A lone tryptophan, large and flat, stands out at this largely helical site on the metaxin glutathione S-transferase domain-containing protein from Paracoccaceae.

Target sequence: MACSSDVPYWQVPSRATGRRFRRGLSDNERATSRAIIRMAEEHLYFHLVADRLLRDDTWPVTRDTFFGMIPKAMLGFITGKIRKTLRAGLHIQGIGRFTEIERAERATKDLEAIRLQMGDKPYLFGDAPTAADASVCPMLSGLASVPLPTEASSLVKDDDILTGYIARMREVLYHIP

The starting design is a three-helix minibinder of 63 residues: NNEEFFEYFRRLRKEFDGADSSERRDIFRDAMAEYLETPDEEERELLFAVAFFLHIRLREDER

The two are predicted to dock like this:
Amino acid sequence: MACSSDVPYWQVPSRATGRRFRRGLSDNERATSRAIIRMAEEHLYFHLVADRLLRDDTWPVTRDTFFGMIPKAMLGFITGKIRKTLRAGLHIQGIGRFTEIERAERATKDLEAIRLQMGDKPYLFGDAPTAADASVCPMLSGLASVPLPTEASSLVKDDDILTGYIARMREVLYHIP
Amino acid sequence: NNEEFFEYFRRLRKEFDGADSSERRDIFRDAMAEYLETPDEEERELLFAVAFFLHIRLREDER
């Protein structure tokens, strides 16, 4: 079913908790799926965050775009505290201790693992999306959408397999009955 | 308008805070899926900010 986008998402009633892609997987596929989801949510995701928060050239764009709802009188103070807290968390997590080149090397390996798992399939585990695709694909889209070129964003945007995958997932999400 | 967005965000945070760890991850994944499927660029960036805050909260709770 195609949905109209005339109404902003935040004006639509609260969505039910959705595990939109619940396809049965073999035991081996289920194990692989869990590992990929962990890699995406616990490693690949932090490249999105690092590209938006740790680079001095992207931070002002991030601050103004994502935190523009904060009143101007408090914007500098609140976002400065938020950035400091997040930077400290990324340092503890690990990604904040790497150089940009080292982060790009790590992102490259994550992307290669994703491409190898996908192979010639349209989705990670076959002809239809599963939970792993619901985790991985938005991460790729978030990497590609960084407002300034970064190494990770270029790796995704310049890869026809990954950009095609993102496009396929968007089409499926628009048409889920 | 901004008030409607903040009201939505407040409701979502309340739902998230009342959820267990597994449900919290599902709420985060749903927010990222909404980000991916939303065509309007401005709305998509707001939804990414929402998903970002949920992910930070998720990591804090799992510590």

All structures and binding effects here are computed, not measured. Each step makes one or more substitutions in the binder and is compared with the running best, initially the starting design.

Step 1. Is the effect of F52R on affinity positive, negative, or null?

Prediction: Negative. An aromatic ring in binder helix 3 gives way to a charged side chain. The position may prefer nonpolar residues, but neither design is placed reliably on the target, so contacts cannot confirm this.

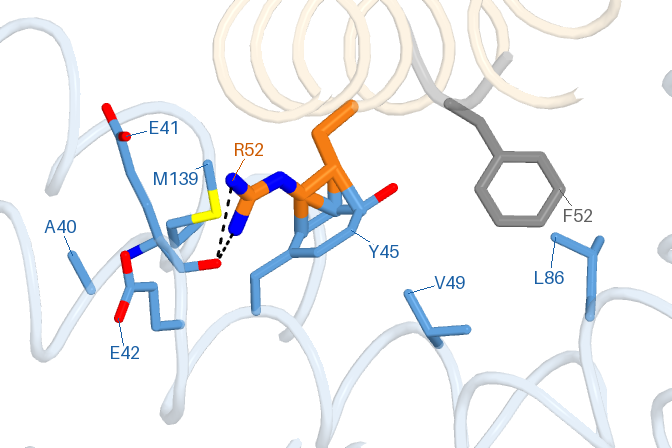
F52R, with the old side chain gray, the new one orange, and target residues including Y45, V49 and L86 blue. Throughout, dashed lines are the polar contacts of just the one model drawn; a bond that most other predictions lack is treated as absent in the text.

Step 2. Does Y8W reduce how well the binder holds onto the target?

Prediction: No, the hold is about the same. Helix 1 gains a larger aromatic side chain, and the binder's placement remains uncertain.

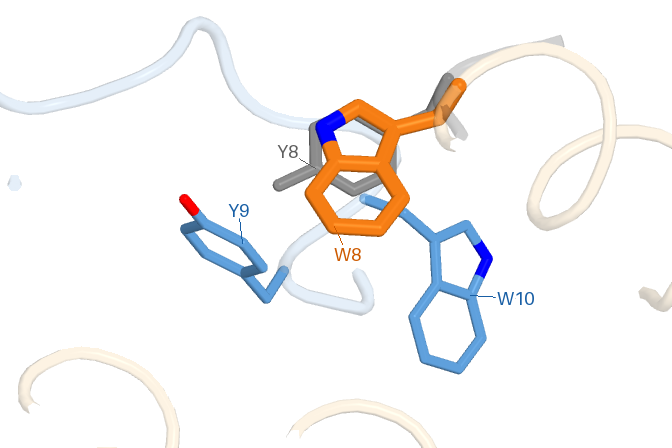
Y8W with target Y9 and W10.

Step 3. What is your best estimate: does M32E strengthen, weaken or preserve binding?

Prediction: Weakens, by this estimate. A flexible nonpolar residue in helix 2 becomes an acid. Burying that charge could be costly, though there is no dependable pose to show it.

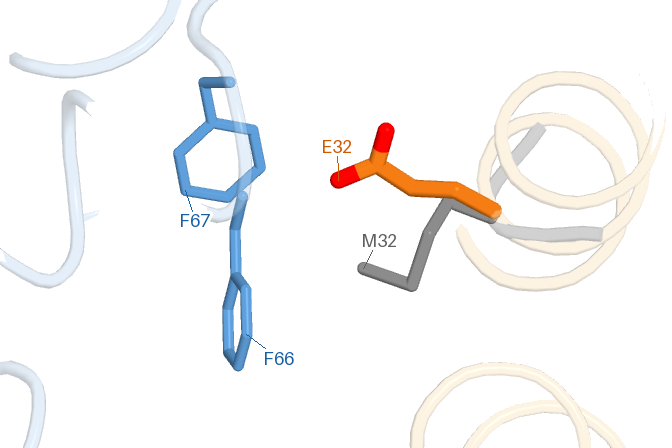
M32E with target F66 and F67, the old binder laid onto the new pose.

Step 4. Up, down, or flat: how does Y8F affect binding?

Prediction: Flat. Removing the hydroxyl from this helix 1 ring leaves the pose unresolved. The starting design remains the running best.

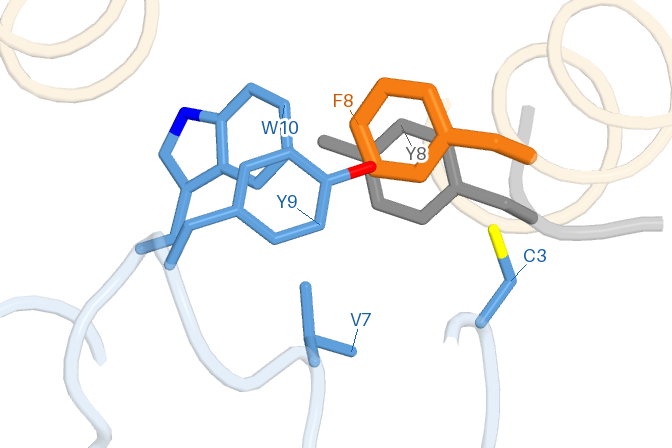
Y8F with target V7, Y9 and W10.

Step 5. Does E37A strengthen how the binder holds onto the target?

Prediction: Yes, modelled binding is far stronger. The binder now takes a well-defined pose, with its A37, at the end of helix 2, against target L173. A methyl group probably suits this nonpolar spot much better than a longer, charged glutamate. E37A is carried forward.

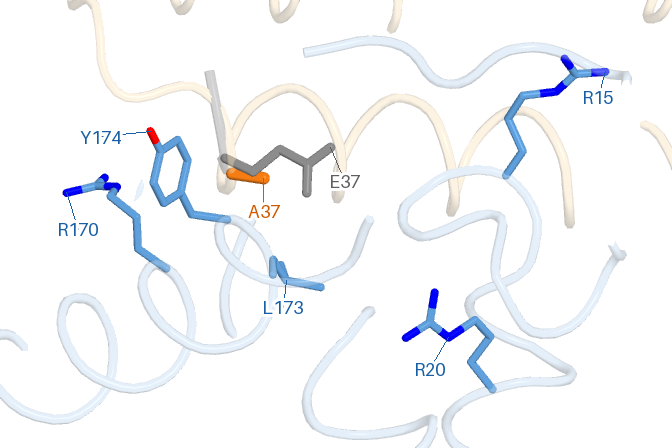
E37A with target R170, L173 and Y174.

Step 6. Is the effect of A49L on affinity positive, negative, or null?

Prediction: Negative. In helix 3, alanine touches target F66, while leucine also reaches target T62, and the binder shifts. Binder F48 and F52 leave target F66 and gain contacts with target Y45, as binder L46 meets F66. The rearrangement suggests that leucine fits poorly among its present neighbours.

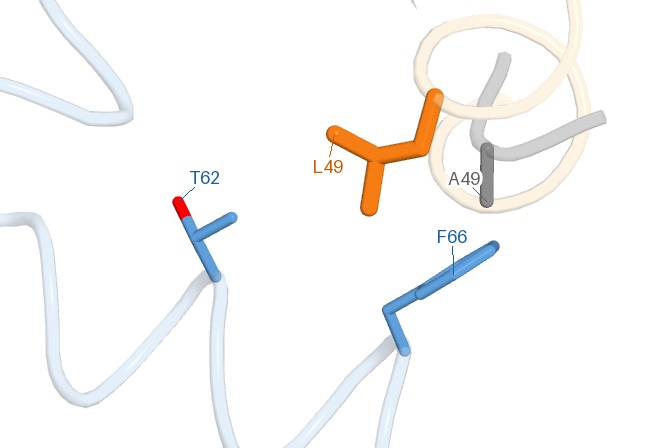
A49L with target T62 and F66.

Step 7. Do L36Q, E42K and H55M together reduce the binder's hold?

Prediction: No, the expected hold becomes firmer. In helix 2, Q36 keeps much of leucine's packing, including target C137, P138, M169 and L173, and adds a hydrogen bond to the backbone of target I166. In helix 3, M55 lies against target Y45 and F46 as histidine does, while position 42 makes no lasting contact either way. Binder Y35 trades hydrogen bonds with target S141, G142 and S145 for one with target R52.

The glutamine amide may help by satisfying a backbone group, but its effect is not isolated. All three substitutions are kept.

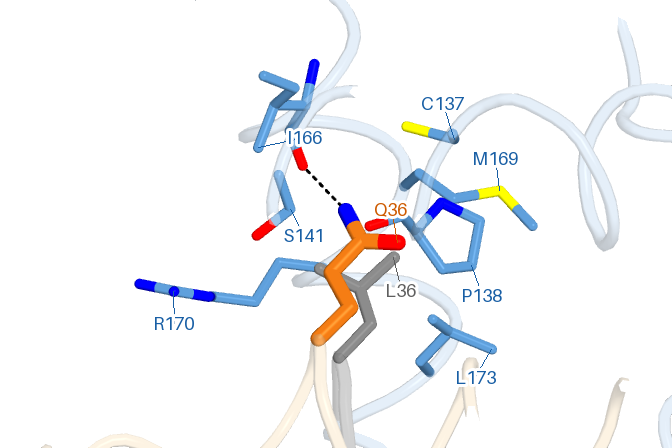
L36Q with target C137, P138, I166, M169 and L173.

Step 8. Would you estimate that F5E strengthens, weakens or preserves binding?

Prediction: Roughly preserves it. Phenylalanine in helix 1 rests on target W10. Glutamate keeps that contact and hydrogen-bonds to target Y9, but binder M55 loses target F46. Gains and losses may cancel, and F5E is not kept.

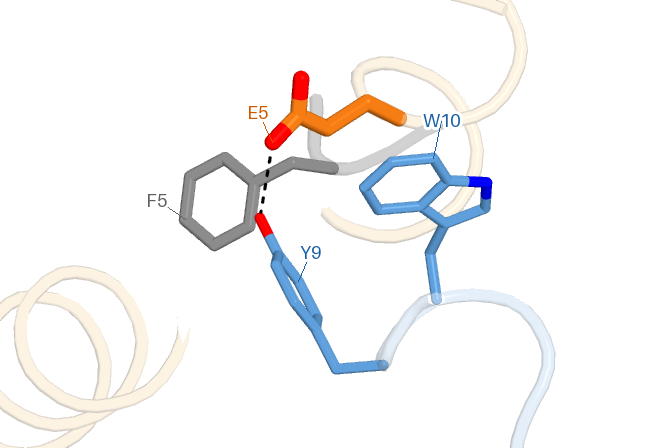
F5E with target Y9 and W10.

Step 9. Up, down, or flat: how do Y8M, A37I, T38K and R44A affect binding?

Prediction: Far down, and the pose becomes unreliable. In the running best, binder Y8, A37 and T38 touch target W10, L173 and Y9, respectively, and binder R44 hydrogen-bonds to target S141 and S145. Branched isoleucine may crowd the space alanine occupies, but any of the four could contribute.

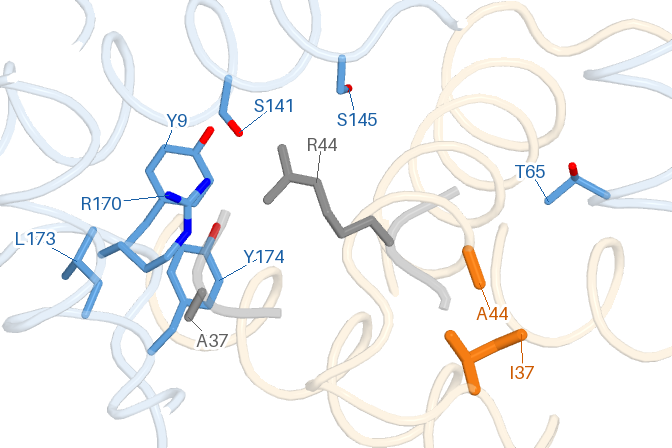
R44A and A37I with target S141, S145, R170 and L173.

Step 10. Do E4S, R25Y, E43L and A49M strengthen the binder's hold?

Prediction: No, computed binding gets much weaker, with no trustworthy placement. Tyrosine cannot replace the salt bridges from binder R25, in helix 2, to target E41 and E42. The set also alters binder E4 and E43, both against target W10, and enlarges the residue facing target F66. These effects cannot be separated.

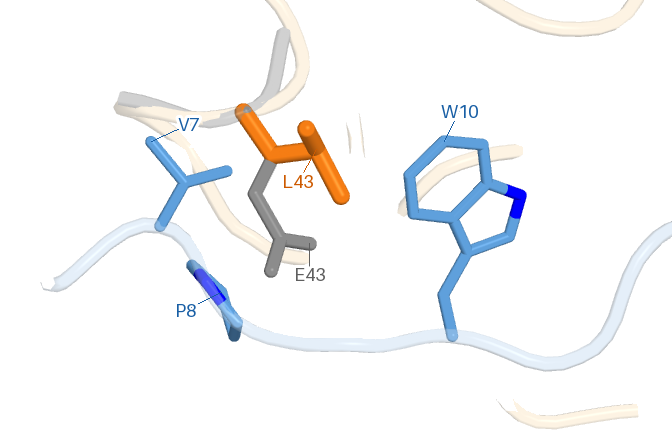
E43L with target V7, P8 and W10.

Step 11. Is the combined effect of P39L, K42M, F48L and A49S positive, negative, or null?

Prediction: Strongly negative, leaving the pose uncertain. Beforehand, binder F48 in helix 3 nestles among target Y45, L48, V49, R52 and F66, a space leucine may fill poorly. Losing the rigid loop proline beside target Y174, or putting a hydroxyl beside F66, could also matter. Binder K42 has no steady contact to lose.

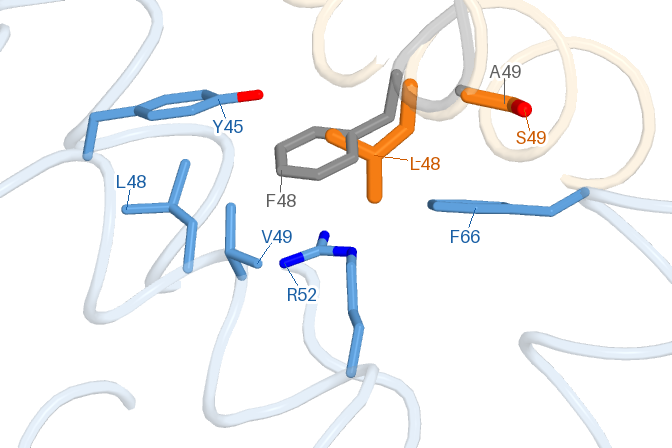
F48L and A49S laid onto the earlier design's pose, with target Y45, V49, R52 and F66.

Step 12. Do A33L, A49L, A51S and F52V reduce how well the binder holds on?

Prediction: No, the modelled hold is firmer. In helix 2, L33 keeps alanine's contact with target L173 and extends to target A134 and P138. In helix 3, S51 turns a glancing contact with target Y45 into hydrogen bonding, and L49 reaches target L53 as well as F66. The smaller binder V52 gives up target V49 but retains L53, L86 and the bond from its backbone to Y45.

A49L alone is unfavourable in step 6, so context seems to matter; perhaps shrinking position 52 makes room for it. All four are carried forward.

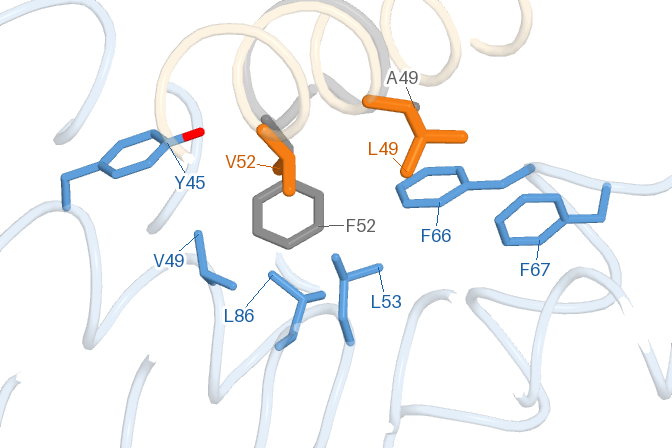
F52V and A49L with target Y45, L53, F66 and L86.

Step 13. By your estimate, do E4K, F5E, E34K and E45L strengthen, weaken or preserve binding?

Prediction: They roughly preserve it. Contact with target W10 passes from binder position 5 to 4, and binder K34 hydrogen-bonds to the backbone of target V12. Binder L45 keeps glutamate's packing but loses its salt bridge to target R52, which binder E41 takes over. These exchanges appear to balance, and the running best stands.

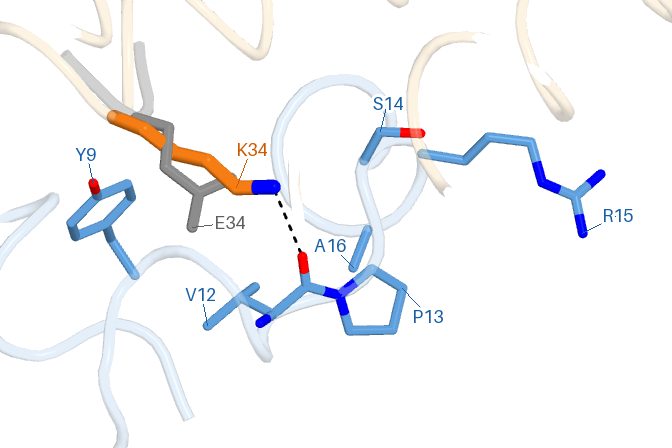
E34K with target Y9, V12 and S14.

Step 14. Up, down, or flat: how do D26R, F28Y, R44W and V52L affect binding?

Prediction: Sharply down, with no dependable pose. D26R reverses a helix 2 charge that pairs with target R22, and F28Y adds a hydroxyl to a ring lying against target E41, Y45 and M139. Both helix 3 substitutions add bulk. Repulsion and crowding are plausible, but neither is tested alone.

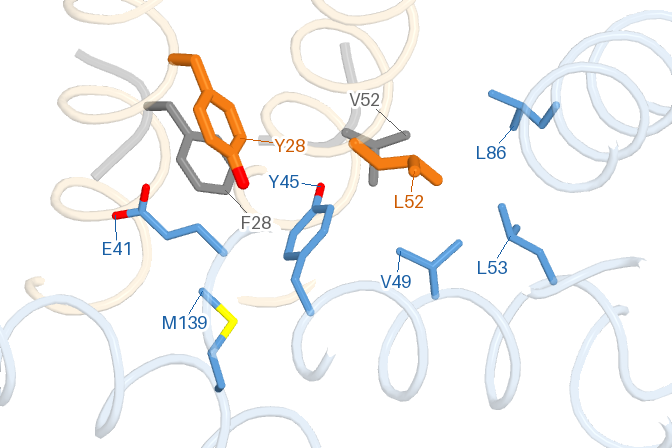
V52L and F28Y with target E41, Y45, L53, L86 and M139.

Step 15. Do R29K, L33F, Q36R and P39G strengthen the hold on the target?

Prediction: No, expected binding is far weaker, and the binder moves. Its K29 lacks arginine's salt bridge to target E41, and its F33 loses leucine's packing, merely grazing target P13. Binder R36 pairs with target E41, abandoning the hydrogen bonds to target I166 and R170. The larger residues may dislodge helix 2, while glycine may loosen the following loop.

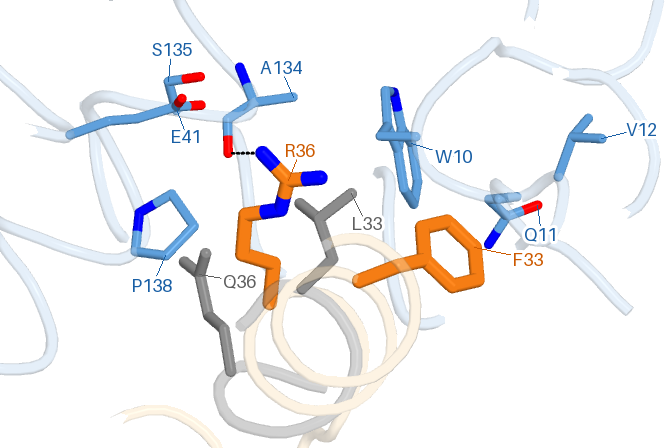
Q36R and L33F with target E41, A134 and P138.

Step 16. Is the effect of A37F on affinity positive, negative, or null?

Prediction: Strongly negative. The ring reaches target Y9 and Y174 in addition to L173, but binder Q36 loses its own contact with L173. Extra contacts need not mean a better fit: the end of helix 2 probably needs a small residue to sit close.

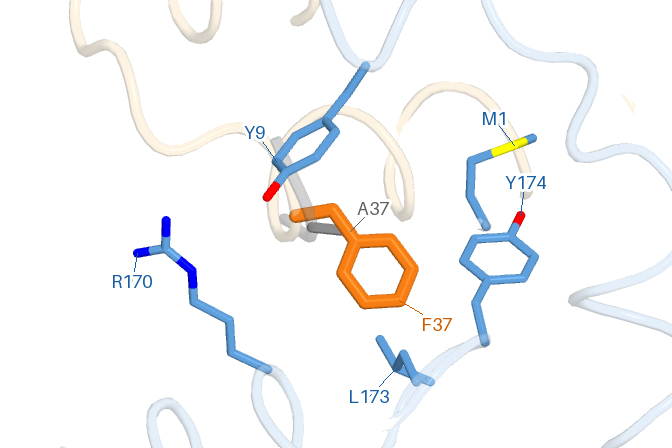
A37F with target Y9, L173 and Y174.

Step 17. Does E34D reduce the binder's hold?

Prediction: No, the hold is essentially unaffected. The shorter acid in helix 2 touches target V12 instead of Y9 and S14, and binder D30 gains a salt bridge to target R19. Position 34 seems tolerant, and the running best is unchanged.

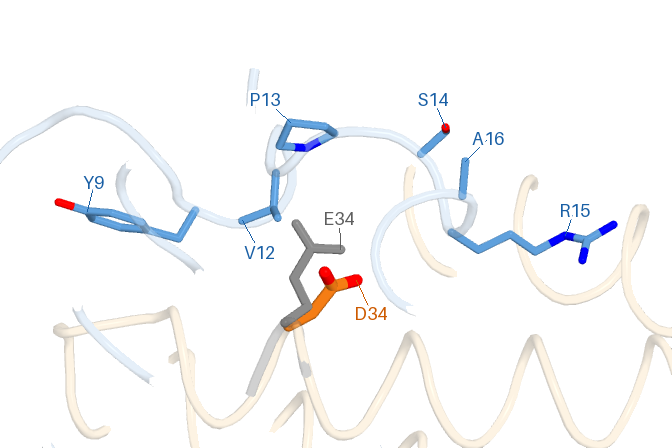
E34D with target Y9, V12 and S14.

Step 18. What is your estimate for N2K, E4A and E45Y: is binding strengthened, weakened or preserved?

Prediction: About preserved. In helix 1, K2 loses asparagine's hydrogen bond to the backbone of target M69, while A4 meets target Q11. Binder Y45 still touches target F66 but forfeits the salt bridge to target R52. A new bridge from binder E15 to target R19 may compensate. The set is not kept.

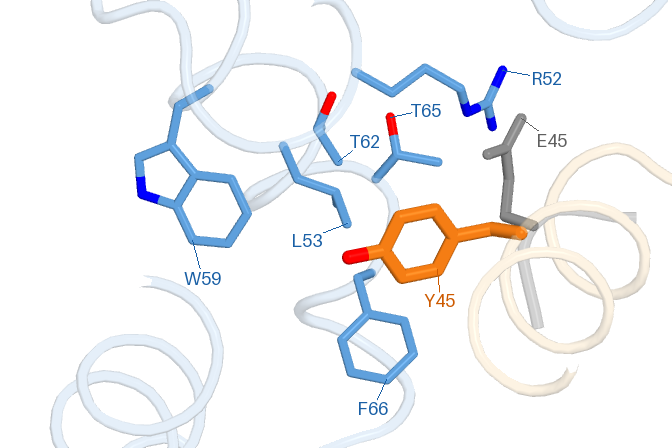
E45Y with target R52, T62 and F66.

Step 19. Up, down, or flat: how do N1M, Q36M and R44A affect binding?

Prediction: Flat. Binder M36 fills glutamine's pocket, replacing the hydrogen bond to target I166 with packing, and binder M1 rests more fully on target M69. R44A removes a positive charge near target R170. Neither that hydrogen bond nor binder R44 appears essential here, and the running best stands.

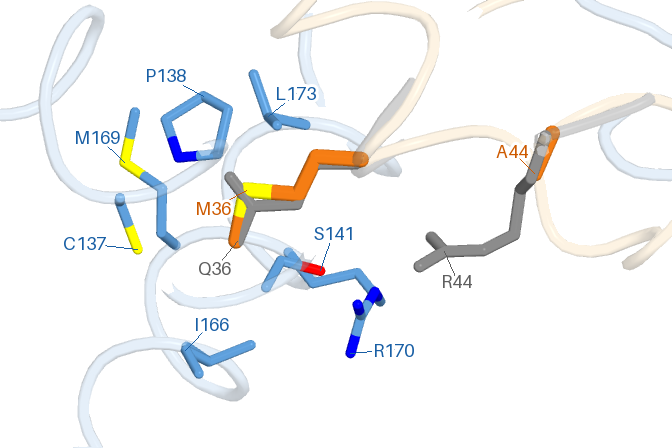
Q36M and R44A with target P138, I166, R170 and L173.

The overall best is the design from step 12, predicted to bind far better than the start, with a confidently modelled interface. It carries A33L, L36Q, E37A, E42K, A49L, A51S, F52V and H55M.

Final sequence: NNEEFFEYFRRLRKEFDGADSSERRDIFRDAMLEYQATPDEKERELLFLVSVFLMIRLREDER

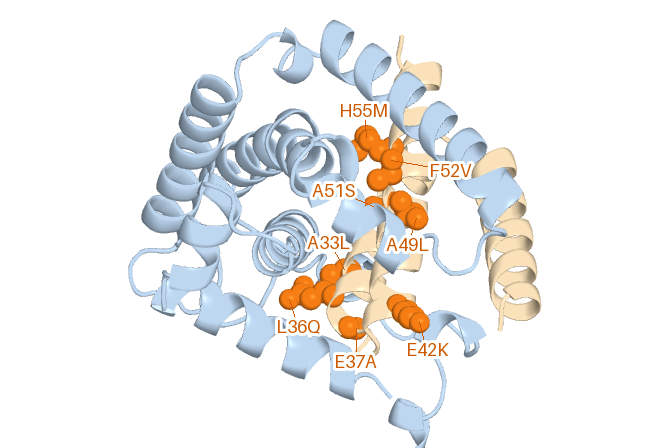
The final complex, with the target pale blue, the binder pale orange, and side chains that differ from the start as orange spheres.

The predictions favor a binder whose helix 2 sits close against target P138 and L173. The clearest preference is for alanine at binder position 37, where glutamate and phenylalanine both fare far worse. Nearby, they favor leucine at 33 and glutamine at 36, with methionine apparently tolerated there, although this evidence comes from grouped substitutions. Binder F28 and M32 supply nonpolar packing against target Y45 and M139, flanked by complementary charges: binder R25 and R29 for target E41, and binder D26 for target R22.

In helix 3, the favored arrangement spreads hydrophobic F48, L49, V52 and M55 across the target surface around Y45, L53, F66 and L86, with binder S51 hydrogen-bonding to that tyrosine. Binder positions 2, 4, 5, 34 and 45 seem more forgiving. The predictions argue against bulk or negative charge at 37 and against enlarging 49 without adjusting its neighbours. More tentatively, they discourage charges at 32 or 52 and breaking the salt bridges of helix 2.